User: The target is a UspA domain-containing protein: MHVIVATDGSKQSLAAAKKLKSFADPTKITDISVIAVIRPLASVAFADELSGGSTYAAGPETSFRRAAEAASEVVAAVFDGWGPTVHKRIRSGSPANELIKAAKQLDAGLVVVASGGRGLSDAVLVGSTAQRVQHYAPCPVLVVRPKPRQRR

The starting minibinder is: QINFKPPPELQPALFALEILLKAFEEGEDLRLGFSRTEKLKKNKRNFMEVLRMYIKSTTDKENREFAEEMLEELEEQEAEEEAENQ

Co-folded model of the target and the binder:
Amino acid sequence: MHVIVATDGSKQSLAAAKKLKSFADPTKITDISVIAVIRPLASVAFADELSGGSTYAAGPETSFRRAAEAASEVVAAVFDGWGPTVHKRIRSGSPANELIKAAKQLDAGLVVVASGGRGLSDAVLVGSTAQRVQHYAPCPVLVVRPKPRQRR
Amino acid sequence: QINFKPPPELQPALFALEILLKAFEEGEDLRLGFSRTEKLKKNKRNFMEVLRMYIKSTTDKENREFAEEMLEELEEQEAEEEAENQ
């Protein structure tokens, strides 16, 4: 089957990919699409926790695209040599809507999304994307939550 | 290991169950998201059907109990939803 792994550039999305690799049988997966969604408006930044720094190229849209490319590369590397064919895709639009469209277009059997935990604040925004994907996806949605962390 | 072959429409639900069972065996808490909306009732019902098939076929007592707990929770949710709609 085709599996979609979403990344928003956060370490939680990388952890979600690692959980899929830890527990799924790769012989049942033909393709993995790692999908990063950037917003067309610069007022909503793409996370850069996986790009190795916070330095961007000039211009907000170019910087968000480069961060999305870096994140998709890091997440895709989780699956190197694991068996399935890995694709990296960058989409532009509303994250939940683009993931739902991709699931339909690719005939995906599973969508993997990270959800916010205590370590990412109590933010409902990450949960809101996961909730919308669950409501409208044509297939099961695996929502991976990070373990709570205590701040020091 | 799963030793039955469900119809093609249930394959995504079976794949998801296998992930949850593997995580449970290793002490990890993963979640399959379900909504009470009409569009997700099909995904939930398909998952419940695969749970019933697994419970009937497995010889692993701990995995069967885990699957039975999940199925009971989902059945209770459906019963509560039906009562609320009456």

Reply: All structures and binding outcomes here come from computation, not measurement.

User: What do the binder replacements E18W and L32M do?

Reply: E18 starts out salt-bridged to target K28, and L32 rests against target P140 and L142. The pair is predicted to be neutral, so the starting design remains the template, the best so far. W18 hydrogen-bonds to the backbone of target F23, while M32 adds target L110 and V141, perhaps offsetting the lost bridge.

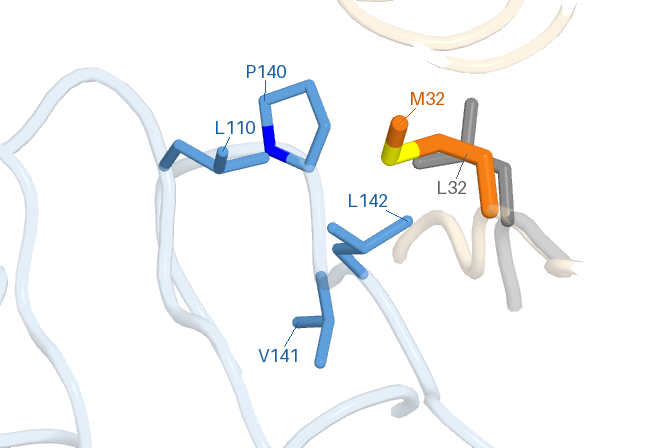
L32M, with the old side chain gray, the new one orange, and target L110, P140, V141 and L142 blue. Dashes in these pictures mark polar contacts in a single prediction; the text follows the consensus of the predictions, so the two can differ.

User: And L32Q with L40N?

Reply: L32 contacts target P140 and L142, and L40 meets target Q134 and H135. This variant ranks far lower. Both new side chains only graze the target, the binder shifts, and its G33 loses a backbone hydrogen bond to target V141. Polar amides probably substitute poorly for leucine's nonpolar packing.

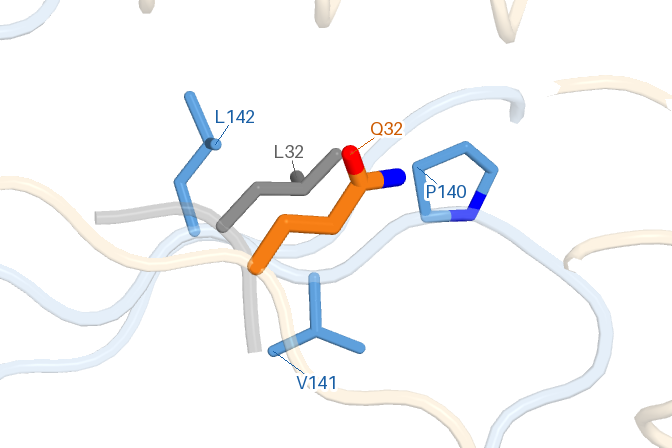
L32Q beside target P140, V141 and L142.

User: What about A23M and L32I?

Reply: A23 lies against target F23, and L32 against target P140 and L142. Computed binding goes down sharply. M23 adds target K19 and V144, but I32 loses target L142, and binder L30 leaves target F23. Crowding by methionine or isoleucine's different branching could be responsible.

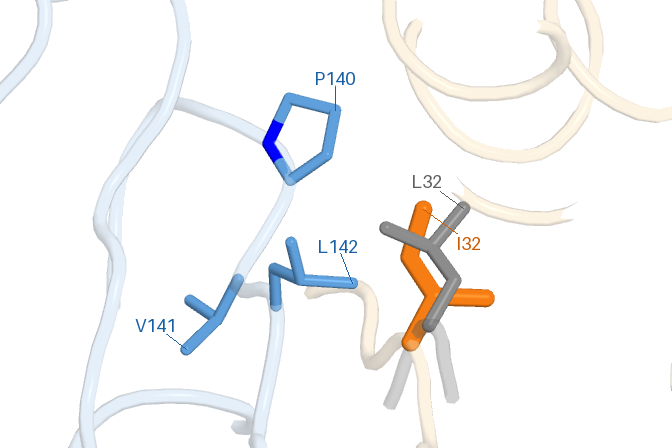
L32I with target P140, V141 and L142.

User: How do E18P and L30F fare?

Reply: E18 pairs with target K28, while L30, on the binder's strand, touches target F23 and V144. The variant scores far below the template. F30 adds target K19 and L142, but the salt bridge disappears and binder F15 loses target A24, K28 and I29. Proline may distort the first helix, though its effect is not isolated.

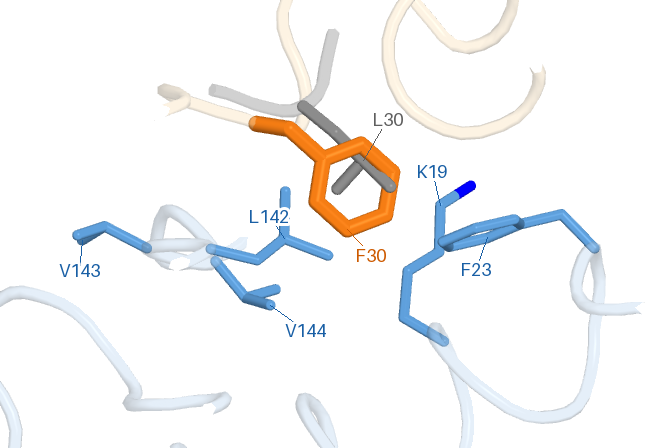
L30F among target K19, F23, L142 and V144.

User: What happens with F15Y and L32M?

Reply: F15, in the first helix, nestles among target M1, V3, A24, K28, I29 and L110; L32 meets target P140 and L142. This is expected to be a much weaker binder. The binder moves, Y15 retains only target M1 and K28, and M32 makes little contact. Since L32M was tolerated alongside E18W, the likelier cause is tyrosine's hydroxyl in a mostly nonpolar pocket.

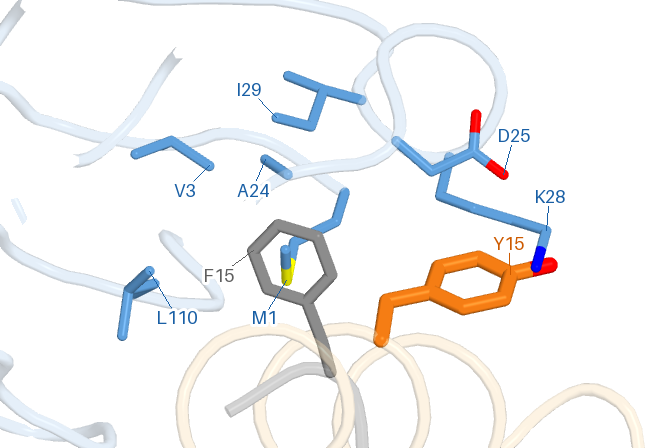
F15Y with target M1, V3, A24, K28, I29 and L110.

User: And L32K with N43R?

Reply: L32 sits on target P140 and L142, while N43, in the second helix, skims target A137 through P140. The variant ranks far lower. No reliable bound arrangement emerges, so its contacts are unknown. Burying lysine's charge on a nonpolar patch is plausibly costly.

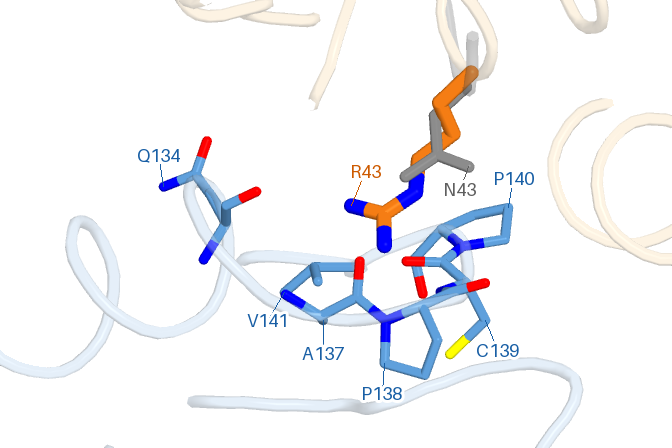
N43R overlaid on the template's pose, near target Q134 and A137 through V141.

User: What about F15Y with L30I?

Reply: F15 fills the pocket around target A24, I29 and L110, and L30 touches target F23 and V144. Together the replacements are predicted to be strongly deleterious. I30 trades target V144 for L142, the binder shifts, and Y15 again keeps only target M1 and K28. That repetition casts further suspicion on the hydroxyl.

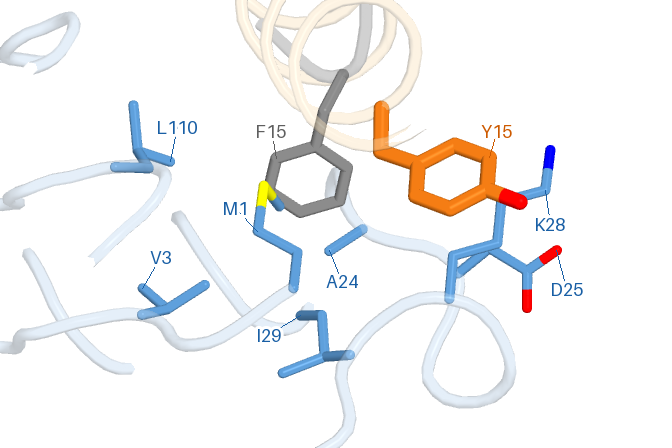
F15Y amid target M1, V3, A24, K28, I29 and L110.

User: What does F34L do alone?

Reply: F34, in the loop after the strand, hydrogen-bonds through its backbone to target Q134. Computed binding goes up, and this variant becomes the template. L34 contacts target P140, binder T37 and L40 gain target Y136, and binder I19 gains target L142. The smaller side chain may let the loop settle differently.

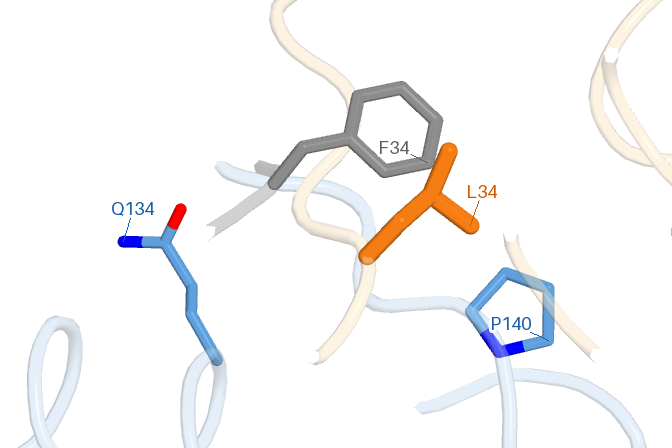
F34L near target Q134 and P140.

User: And L40A?

Reply: In this template, L40 leans on target Y136 and P138. The variant ranks lower. A40 only brushes target H135, suggesting that alanine is too short to maintain that packing here.

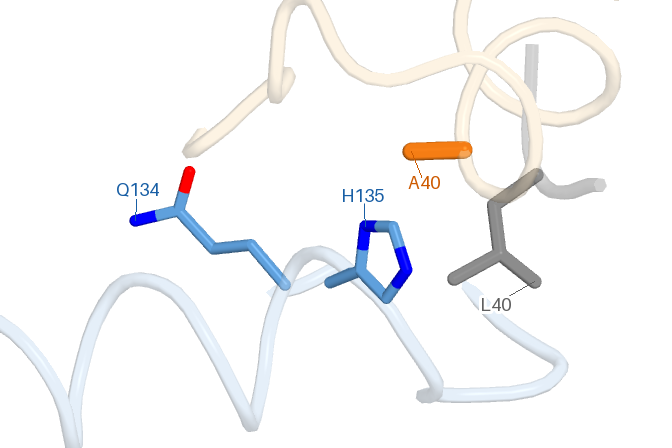
L40A near target Q134 and H135, with the old binder overlaid on the new pose.

User: How about A16Y with L30M?

Reply: A16 has no consistent target contact, while L30 now touches target F23, L142 and V144. The pair is predicted to be beneficial, and both enter the template. Y16 reaches target M1, L110 and P140 and hydrogen-bonds to the backbone of target G109. M30 adds target K19, and binder D29 forms a backbone hydrogen bond with target R145. These gains apparently outweigh losses that include binder E18's salt bridge, though neither replacement can be credited alone.

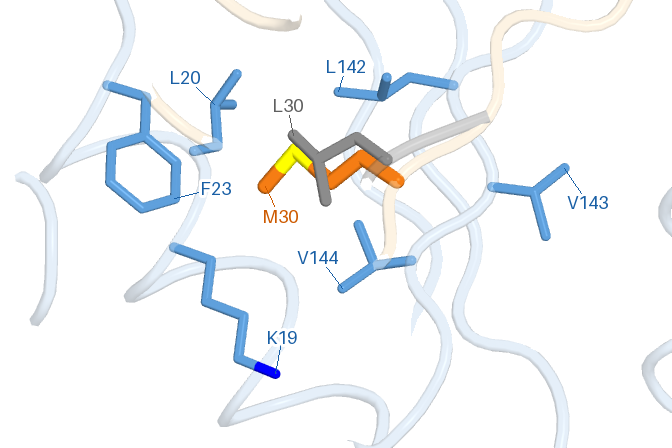
L30M among target K19, F23, L142 and V144.

User: What does M30P do?

Reply: M30 lies against target K19, F23, L142 and V144. The variant scores far below the template and cannot be placed on the target with confidence. Proline lacks a backbone NH and restricts backbone shape, so it probably disrupts strand pairing.

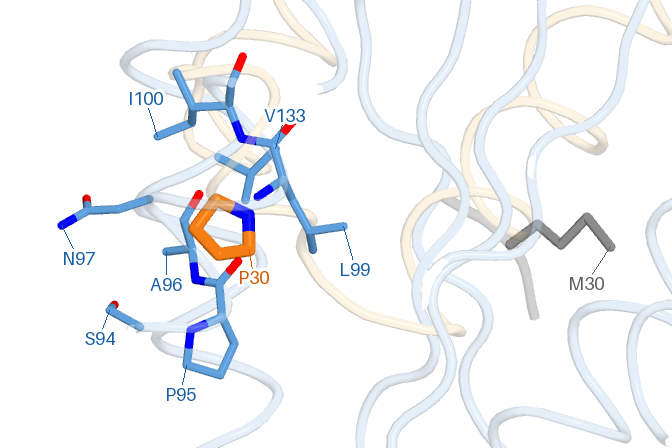
M30P overlaid on the template's pose, with target S94 through N97, L99, I100 and V133.

User: And E18D with E28D?

Reply: E18 now sits near the like-charged target D25, and E28 forms salt bridges with target K19 and K147. This is expected to be a weaker binder. D18 grazes target F23, while D28 keeps target K19 and F23 but loses K147. Aspartate may be too short to reach both lysines.

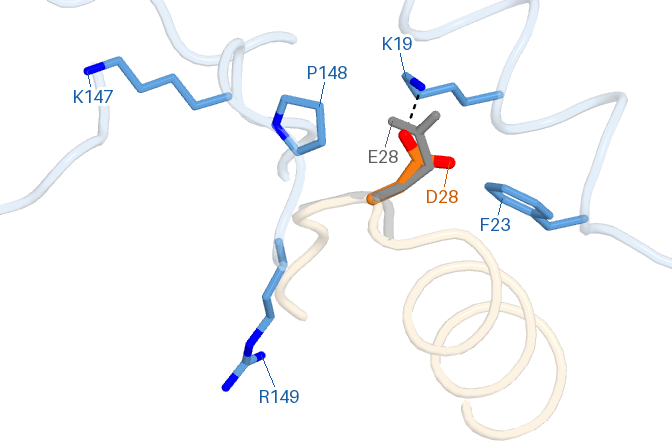
E28D with target K19, F23 and K147.

User: What about L20V and A23S?

Reply: L20 lightly contacts target L142, and A23 rests on target F23. Computed binding goes down. V20 and S23 keep the same partners, so the contacts do not explain the drop. Both residues generally favor helices less than those they replace, which might matter.

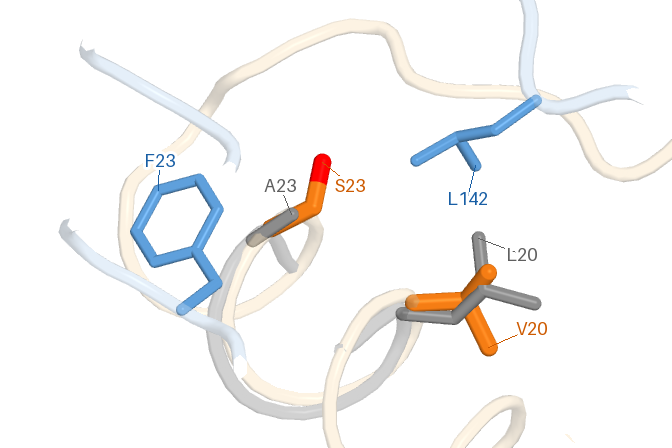
A23S and L20V beside target F23 and L142.

User: How do L34F and L40A fare together?

Reply: L34 touches target P140 and hydrogen-bonds through its backbone to target Q134; L40 contacts target P138. The variant ranks higher and becomes the template. F34 keeps target P140, and A40 makes little contact, but binder L32 regains target L142 and binder S35 gains a backbone hydrogen bond with target Q134. Earlier single replacements favored leucine at both positions, so the effect seems to depend on the combination, or on binder Y16 and M30.

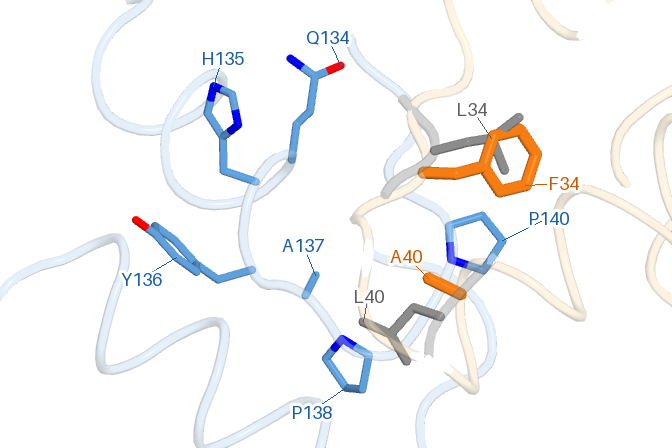
L34F and L40A with target Q134 through P138 and P140.

User: And F34A?

Reply: F34 lies against target P140. This replacement is predicted to be strongly deleterious. A34 merely skims target Q134, and binder S35 loses its packing against target H135 and Y136. A bulky nonpolar side chain probably anchors this loop.

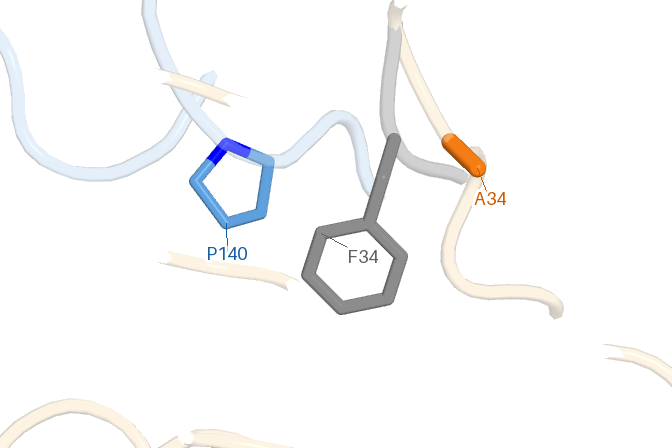
F34A beside target P140.

User: What happens with L32I and S35I?

Reply: L32 contacts target P140 and L142. S35 touches target H135 and Y136 and hydrogen-bonds to the backbones of target Q134 and A137. The variant scores below the template. I32 again loses target L142, and I35 contacts only target A137, without the hydrogen bonds. Either loss could account for the result.

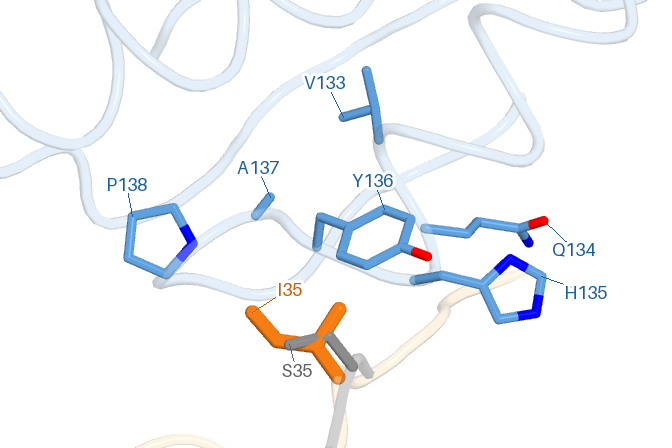
S35I alongside target V133 through P138.

User: Which design is best overall?

Reply: The template carrying A16Y, L30M and L40A, with F34 restored, ranks far higher than the start, and its predicted interface is confident. Its sequence is: QINFKPPPELQPALFYLEILLKAFEEGEDMRLGFSRTEKAKKNKRNFMEVLRMYIKSTTDKENREFAEEMLEELEEQEAEEEAENQ

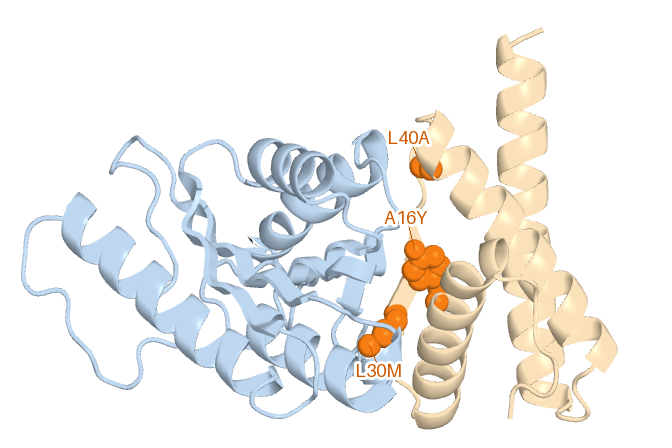
The final complex, with the target pale blue, the binder pale orange, and side chains differing from the start as orange spheres.

User: What does this target want from a binder?

Reply: The predictions favor a strand whose backbone, at binder D29, R31 and G33, pairs with target R145, V143 and V141, flanked by nonpolar side chains. On the binder, that means methionine at 30, leucine or possibly methionine at 32, and phenylalanine or leucine at 34, together covering target F23, P140, L142 and V144.

In the binder's first helix, they favor F15 in the pocket by target A24 and I29, Y16 reaching target G109 and L110, and I19 and a small A23 against target F23. At the edges, binder E28 spans target K19 and K147, and binder S35 hydrogen-bonds to the target's backbone. The preference at binder position 40 depends on context.

The predictions disfavor proline at binder position 30 and alanine at 34. With less certainty, because these replacements come in pairs, they also argue against tyrosine at 15, proline at 18, aspartate at 28, isoleucine at 35, and polar, charged or beta-branched side chains at 32.